The target was 2-dehydro-3-deoxy-phosphogluconate aldolase from Pseudomonadota.

Target sequence: MVEGGLTVLEITLRTDCALEAVKRMREALPGASIGVGTVLTPAQYRQAEQVGADFVVTPGATEALYRYGVESPVPMLPGVSTISELMTGWQYGYRRFKFFPAESSGGAKAIKAFGAPIPEARFCPTGGITVDNAEDYLSLPNVICVGGSWLTPKGMVEAEDWEGIRELARQAAERFHH

Starting antibody Fv, numbered sequentially along each chain (H: heavy, L: light; target residues carry no prefix): VH: EVQLVESGGGLVQPGGSLRLSCAASGFTIDDNYMSWVRQAPGKGLEWVSVILSSGLINYADSVKGRFTISRHNSKNTLYLQMNSLRAEDTAVYYCARNRSGFDVWGQGTTVTVSS VL: DIVMTQSPSFLSASVGDRVTITCRASQGFFVKVAWYQQKPGKAPKLLIYATSLLKSGVPSRFSGSGSGTEFTLTISSLQPEDFATYYCQQSYRPPRWTFGQGTKLEIK

The two are predicted to dock like this:
């Protein structure tokens, strides 16, 4: 049962079937947010708009991406790993960030430290998060999700396994419902 | 200069049909998300429908199955076909360009559904 | 759909007053809010987009702020031309958009 707890799905623009994947996943999970990840440039951001993405995720963020994102009808979750990148996004009005790659960029300690100068910022750490360290992140007041809230069905997209994608999304929605 | 101009409103009986048009200038509608937004007399704003730059379409539940959004790219014109009209569809209908907000609006065209 | 709830629905104030209108989203991971001013018989006019960015040509006495599910529009020193109805609007879940019910601002 998928309800107001949104399942966030991310797919890469690297395949010719990105539009069909977005369409099929939206049909299978009308309550889910379907994002396009690994967006590196404004041109790729525009491609995400064209496929009807609900949001865009970047591994990092450049001035060009921040500027494009504030004008786009499709919201961006900018990736940051440093206080300067966070400050730049903050100046453009971004309030939520992907912290990536989380473990190699200072982990939960770094996110906690970001909360001192910018207590309103919220983070979704990704990269190296396991069952062993997930609580270190989830205990922080400025963390809103961790990796595992994300589904990246790359192999299924490349194999055009739309039934498998539907089942994976359904199971993920059940797991994160609590 | 960027502009949207709606037309096609009027008085229609319940169950009737009406087609609204929105002519755009200063930008191309197929490069943008385009919406219809309506406002019943004395009431707030209600989003009605969108057509994305890709051609994907969505509707508010209150109009789904009765209204059809479309566009003619070479005429740079957005349309709203309204069928099976009801009294609660009475409103001013605006077309608007969707950016981070609705940054361009037409002046609106009035649709009255009354016996 | 994300429900946007504005408060107050009605506000009476004097020229020169500082005015704050609040908008609450029913849920919000990526919520960004736009604010519109509408005068009688006119189309809405975009004031603020992306929660806090001022649309070109809008006076600097208007400002927006907020995060999560709570957002505000502030007019720092009310002017006679500011008497209007104000709407918030969420842009979290394209391709569906929702507006607050509106706040009518009248002169005291």
């Amino acid at each position: 049962m998928v309800e107001g707890g949104l399942t966030v799905l991310e797919i890469t623009l690297r395949t010719d079937c990105a539009l069909e994947a977005v369409k099929r996943m939206r049909e299978a999970l009308p309550g889910a947010s379907i994002g396009v990840g690994t967006v590196l440039t404004p041109a790729q951001y525009r491609q995400a708009e064209q496929v009807g993405a609900d949001f865009v995720v970047t591994p990092g963020a450049t001035e060009a991406l921040y500027r494009y994102g504030v004008e786009s009808p499709v919201p961006m979750l900018p990736g940051v790993s440093t206080i300067s990148e966070l400050m730049t996004g903050w100046q453009y009005g971004y309030r939520r960030f992907k912290f990536f790659p989380a473990e190699s960029s200072g982990g939960a300690k770094a996110i906690k430290a970001f909360g001192a100068p910018i207590p309103e910022a919220r983070f979704c750490p990704t990269g190296g998060i396991t069952v062993d360290n997930a609580e270190d992140y989830l205990s922080l007041p400025n963390v809103i999700c961790v990796g595992g809230s994300w589904l990246t069905p790359k192999g299924m997209v490349e194999a055009e396994d739309w039934e498998g994608i539907r089942e994976l999304a359904r199971q993920a929605a059940e797991r994160f419902h609590h | 200069e960027v502009q949207l101009v709606e037309s096609g409103g009027g008085l229609v009986q319940p169950g009737g049909s009406l087609r609204l048009s929105c002519a755009a200038s200063g930008f191309t509608i197929d490069d943008n998300y385009m919406s219809w937004v309506r406002q019943a007399p004395g009431k707030g704003l209600e989003w009605v429908s969108v057509i994305l730059s890709s051609g994907l379409i969505n509707y508010a539940d209150s109009v789904k199955g009765r209204f059809t959004i479309s566009r003619h790219n070479s005429k740079n014109t957005l349309y709203l076909q309204m069928n099976s009209l009801r009294a609660e569809d009475t409103a001013v209908y605006y077309c608007a360009r969707n950016r981070s907000g609705f940054d361009v609006w037409g002046q609106g065209t009035t649709v009255t559904v009354s016996s | 759909d994300i429900v946007m709830t504005q408060s107050p629905s009605f506000l009476s104030a004097s020229v020169g007053d500082r005015v704050t209108i609040t908008c609450r989203a029913s849920q919000g991971f990526f919520v960004k809010v736009a604010w519109y001013q509408q005068k009688p018989g006119k189309a809405p006019k975009l004031l603020i987009y992306a929660t806090s960015l001022l649309k070109s040509g809008v006076p600097s006495r208007f400002s927006g702020s907020g995060s999560g599910t709570e957002f505000t529009l502030t007019i720092s020193s009310l002017q006679p031309e500011d008497f209007a109805t104000y709407y918030c609007q969420q842009s979290y879940r394209p391709p569906r958009w929702t507006f607050g019910q509106g706040t009518k601002l009248e002169i005291k």

Every structure and binding outcome described here was predicted by computation, and nothing was measured.

The first mutant, H:R99N, replaced a CDR-H3 arginine that hydrogen-bonded to the backbone of E71. Introduced into the starting design, which served as the template, it was a predicted setback for binding. Asparagine only grazed E71, S72 and P73, probably too short to make the same bond.

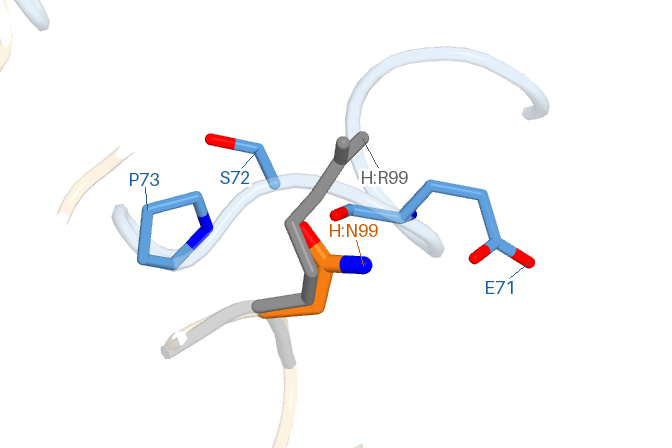
H:R99N beside E71, S72 and P73, with the old side chain gray, the new one orange and target residues blue. Dashes in these pictures mark polar contacts in a single prediction; the text counts only contacts that most of the models share.

L:F30I and L:A50I came together. In CDR-L1, L:F30 lay against F55, P75 and L77, while L:A50 in CDR-L2 brushed V70 and G93. This mutant's predicted binding fell far below the template's. No reliable pose emerged, and neither swap could be blamed individually.

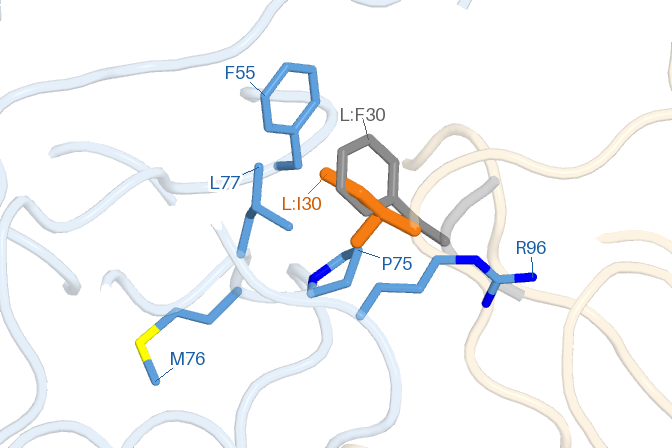
L:F30I with F55, P75, M76, L77 and R96.

L:F30V changed only the phenylalanine on that hydrophobic patch. The computed binding call was no appreciable change. Valine made just a glancing contact with R96, and the H:D31 salt bridge to R46 disappeared. The ring thus seemed dispensable, casting suspicion on L:A50I in the previous pair, though that swap was never tried alone.

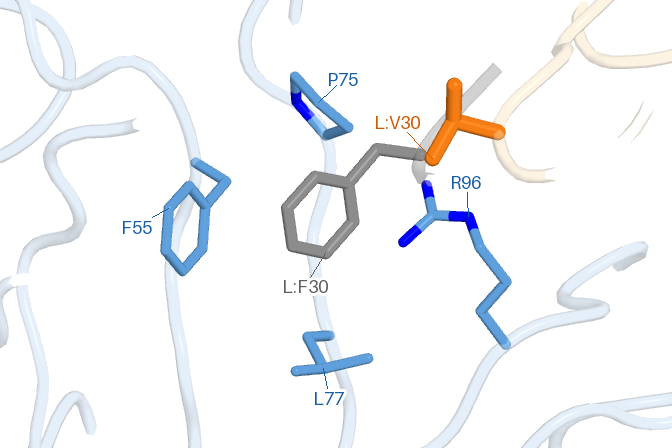
L:F30V with F55, P75, L77 and R96.

The next mutant combined H:S100P and L:G28E. H:S100 had hydrogen-bonded to the backbones of V70 and E71, and the L:G28 backbone to R96. Together the swaps weakened predicted binding. Proline rested on E71 and S72 without those bonds, having neither a hydroxyl nor an amide hydrogen. Glutamate formed a salt bridge with R96, which apparently did not offset the lost hydrogen bonds, although the two effects were not separated.

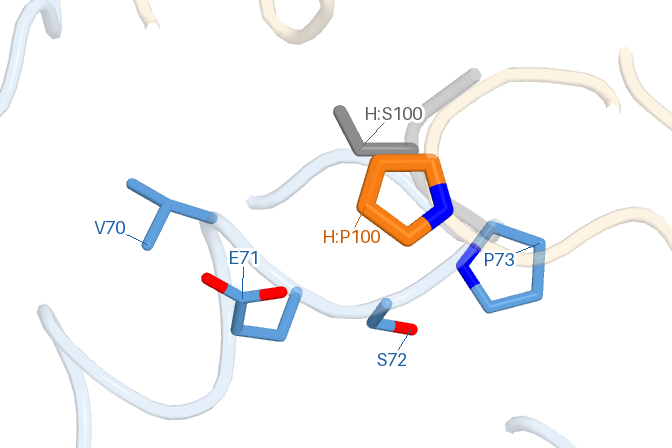
H:S100P with V70, E71, S72 and P73.

H:S54Q lengthened a CDR-H2 serine that sat against Q50 and hydrogen-bonded to its backbone. The model treated it as a setback for binding. Glutamine found no lasting contact, the H:D31 salt bridge was lost, and L:R93 came near the like-charged R26. The longer side chain may not have fitted so close to the helix, shifting the pose.

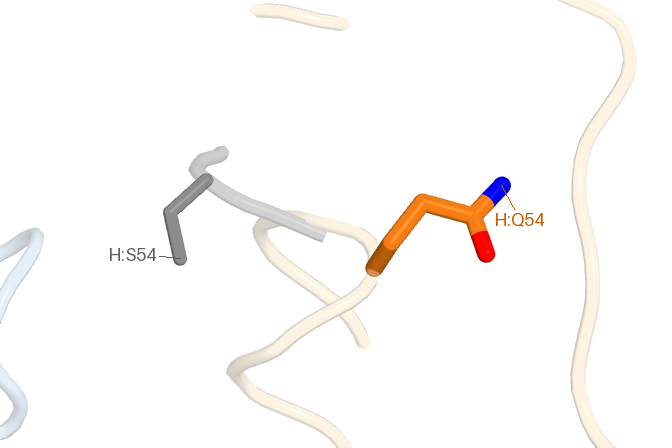
H:S54Q, with the old binder laid onto the new pose and no target residue near enough to draw.

H:Y33S removed a CDR-H1 tyrosine that hydrogen-bonded to the E49 backbone and leaned on P73 and V74. Predicted binding dropped far below the template's. The antibody could not be placed with confidence, suggesting that a hydroxyl was of little use without the ring's reach and packing surface.

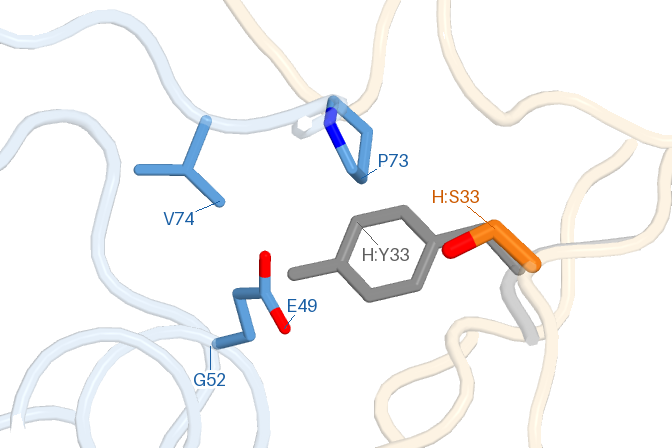
H:Y33S laid onto the earlier design's pose, with E49, G52, P73 and V74.

L:Y92S replaced a CDR-L3 tyrosine that had no consistent target contact. The predicted binding call was essentially no change. Serine skimmed D54 and P75, and a little packing appeared elsewhere, including H:L56 on L19. In this template the ring presumably had little to lose.

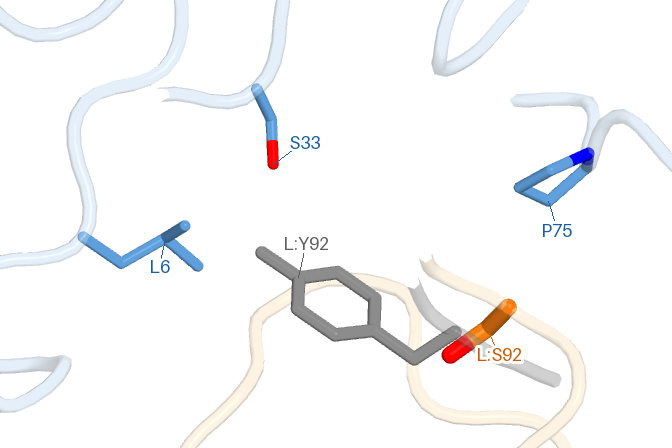
L:Y92S with L6, S33 and P75.

H:Y33E put an acid in place of the tyrosine spanning E49, P73 and V74. Its computed effect was to weaken binding severely. Again there was no dependable pose. A carboxylate cannot donate a hydrogen bond to a backbone carbonyl and might be repelled by E49, but the loss shared with serine was the ring.

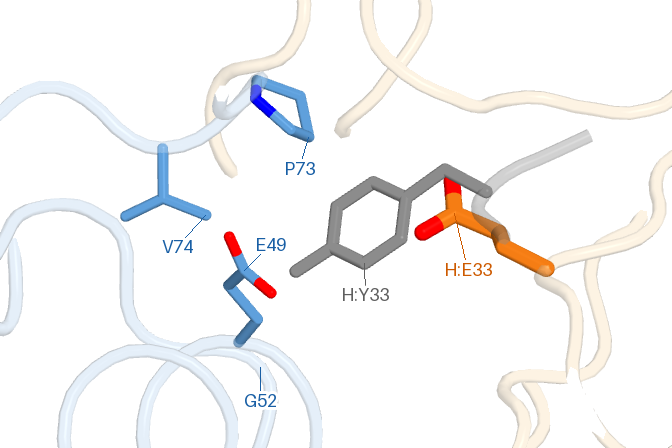
H:Y33E with E49, G52, P73 and V74.

L:F29G stripped away a CDR-L1 side chain that nestled against C124, I144 and C145, while its backbone bonded to R96. This was a predicted setback for binding. Glycine kept that bond but lost the packing, and the L:G28–R96, L:R93–G31 and H:D31–R46 interactions also went. Added loop flexibility may have mattered as much as the missing ring.

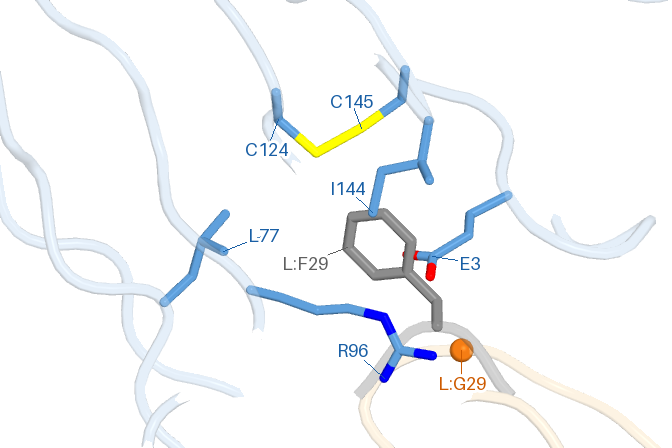
L:F29G with E3, L77, R96, C124, I144 and C145.

H:Y33V was paired with L:S52D, changing both the tyrosine at E49 and P73 and a CDR-L2 serine at the fringe of G93 and R95. The mutant greatly underperformed the template in predicted binding. With no trustworthy pose, the aspartate could not be judged, since losing the tyrosine alone had already produced this result.

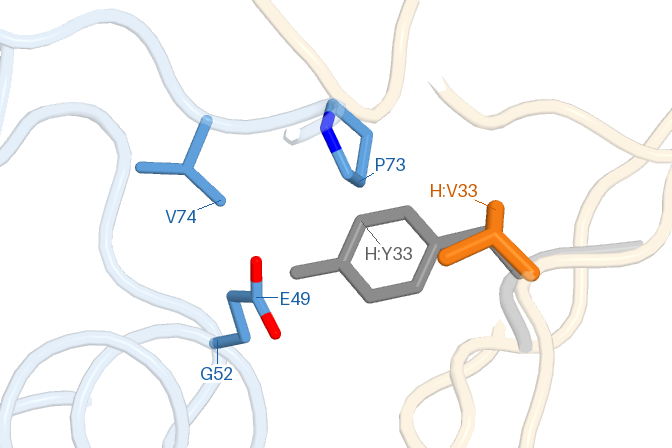
H:Y33V laid onto the earlier design's pose, with E49, G52, P73 and V74.

H:Y33L and L:F29Q replaced that same tyrosine and the phenylalanine on C124, I144 and C145. The computed binding call was a large loss. The pose was again uncertain. The result fitted a need for tyrosine that aliphatic bulk could not meet, but the glutamine may have contributed.

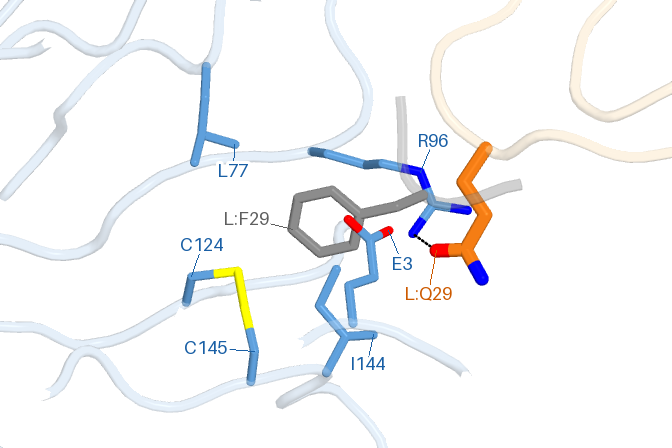
L:F29Q with E3, L77, R96, C124, I144 and C145.

H:R99Q returned to the arginine bonded to the E71 backbone. The swap weakened modelled binding. Like asparagine, glutamine merely brushed E71, S72 and P73, and L:G28 lost its bond to R96. Neither amide seemed able to stand in for arginine's reach or its positive charge near a glutamate.

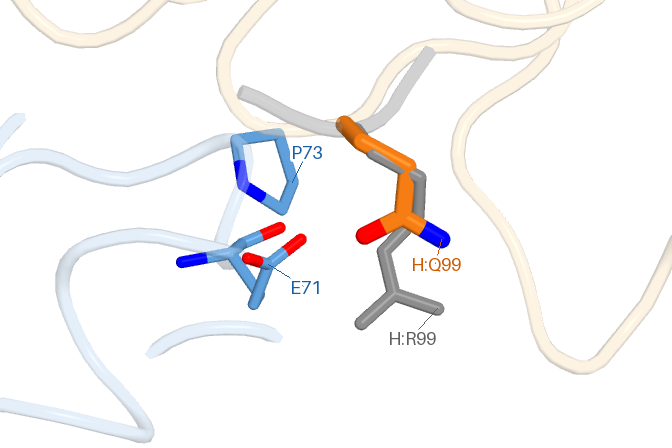
H:R99Q with E71 and P73.

L:K32R exchanged a CDR-L1 lysine that rested on Y94. Introduced into this binder, it was a predicted improvement, and the mutant became the template. Arginine hydrogen-bonded to the backbones of G69 and S72 and lay against P75. Because the charge was unchanged, the gain probably came from the guanidinium group, which can donate to several carbonyls at once.

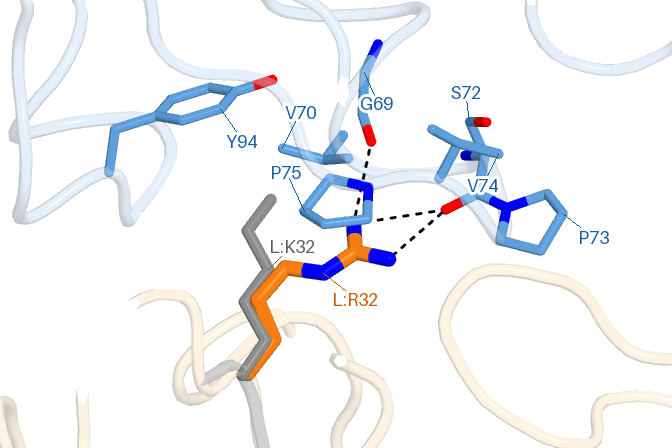
L:K32R with G69, V70, S72, P73, V74, P75 and Y94.

L:R93Y and L:P94L altered neighbors in CDR-L3, where the arginine bonded to the G31 backbone and the proline touched P75. Predicted binding paralleled that of the new template, which was kept. Tyrosine only grazed P30 and G31, while leucine settled against D54. Either the old contacts were worth little or the changes offset each other.

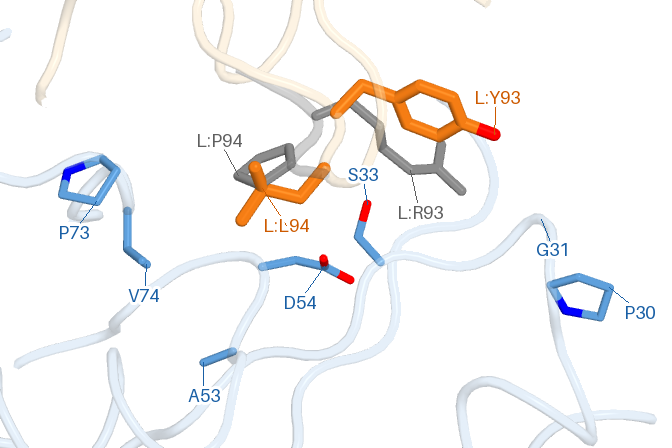
L:R93Y and L:P94L with P30, G31, S33, A53, D54, P73 and V74.

L:F29D put a charge where the phenylalanine now touched L6 and I144 and bonded through its backbone to R96. The predicted binding call was about even, and the template stood. Aspartate hardly engaged R96 or I144, but L:F30 gained packing on R96 and the L:G66 backbone bonded to R95. Those contacts, or the presence of L:R32, may have cushioned a loss of the ring that had been costly with glycine.

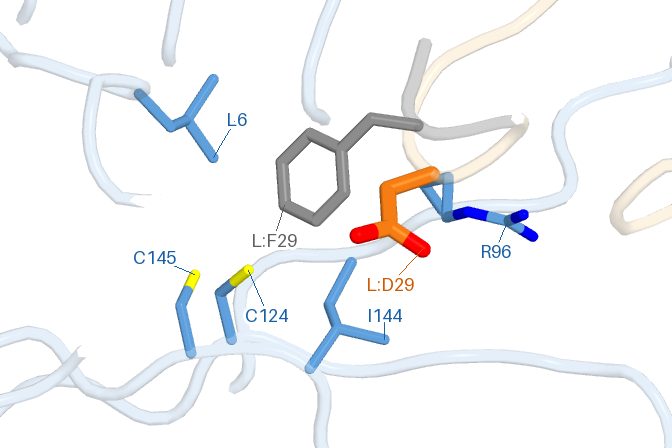
L:F29D with L6, R96, C124, I144 and C145.

H:S53T added a methyl group to a CDR-H2 serine in faint contact with Q50. It left computed binding much as it was and was not kept. Threonine hydrogen-bonded to the E49 backbone, while H:S54 gave up its bond to Q50 and moved onto V51. This looked like an even trade along the helix.

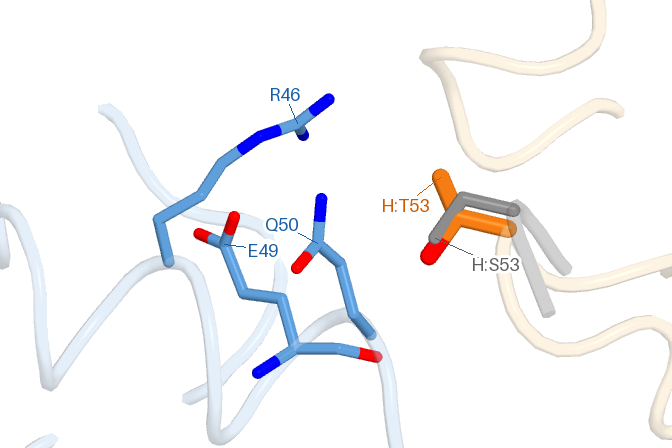
H:S53T with R46, E49 and Q50.

L:F30L came with L:P95V. The phenylalanine covered L6, F55, P75 and L77, and the CDR-L3 proline only just reached R26. The pair was a predicted improvement for binding and became the template. Leucine held F55, P75 and L77 and added R96, while valine stayed marginal, near R26 and G52. L:F29 gained F55, and L:R93 traded its G31 bond for one to the A32 backbone and a salt bridge with D54. A better fit by leucine or a CDR-L3 freed of a proline could explain the gain, but neither swap was isolated.

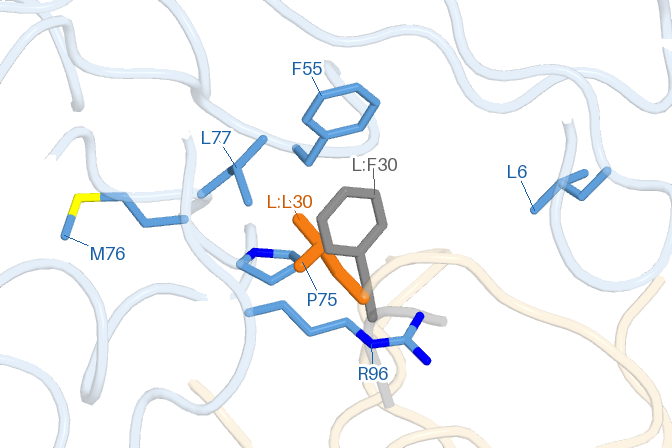
L:F30L with L6, F55, P75, M76, L77 and R96.

The best design overall therefore carried L:F30L, L:K32R and L:P95V. Its predicted binding was far better than that of the starting design, and its interface was modelled with confidence.

Final sequence: VH: EVQLVESGGGLVQPGGSLRLSCAASGFTIDDNYMSWVRQAPGKGLEWVSVILSSGLINYADSVKGRFTISRHNSKNTLYLQMNSLRAEDTAVYYCARNRSGFDVWGQGTTVTVSS VL: DIVMTQSPSFLSASVGDRVTITCRASQGFLVRVAWYQQKPGKAPKLLIYATSLLKSGVPSRFSGSGSGTEFTLTISSLQPEDFATYYCQQSYRPVRWTFGQGTKLEIK

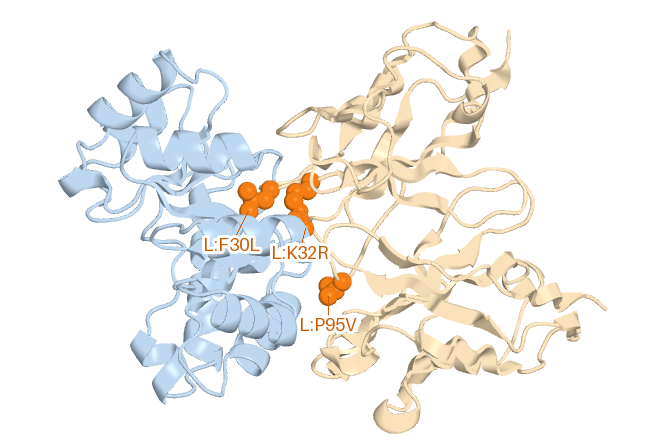
The whole final complex, with the target pale blue, the binder pale orange and side chains that differ from the start as orange spheres.

Overall, the predictions favored hydrogen bonds to the target's exposed backbone, backed by hydrophobic packing. The clearest requirement was H:Y33, bridging E49 and P73, since every mutant lacking it lost a reliable pose. The G69–P73 stretch suited hydrogen-bond donors, namely arginine at L:32 and serine at H:100. Arginine also beat both amides at H:99, although it was not among the final design's main contacts. Beside Q50, small H:S54 fared better than glutamine.

The F55, P75 and L77 patch accommodated leucine or phenylalanine at L:30, and valine was tolerated. L:F29 packed broadly from V8 to I144, though aspartate could replace it at no clear cost. Salt bridges from H:D31 to R46 and L:R93 to D54 completed the final interface, but neither was shown to be essential. The predictions argued against replacing H:Y33, shortening H:R99, lengthening H:S54 or putting glycine at L:29. They also advised caution with H:S100P and L:A50I, each seen only in a pair that lost ground.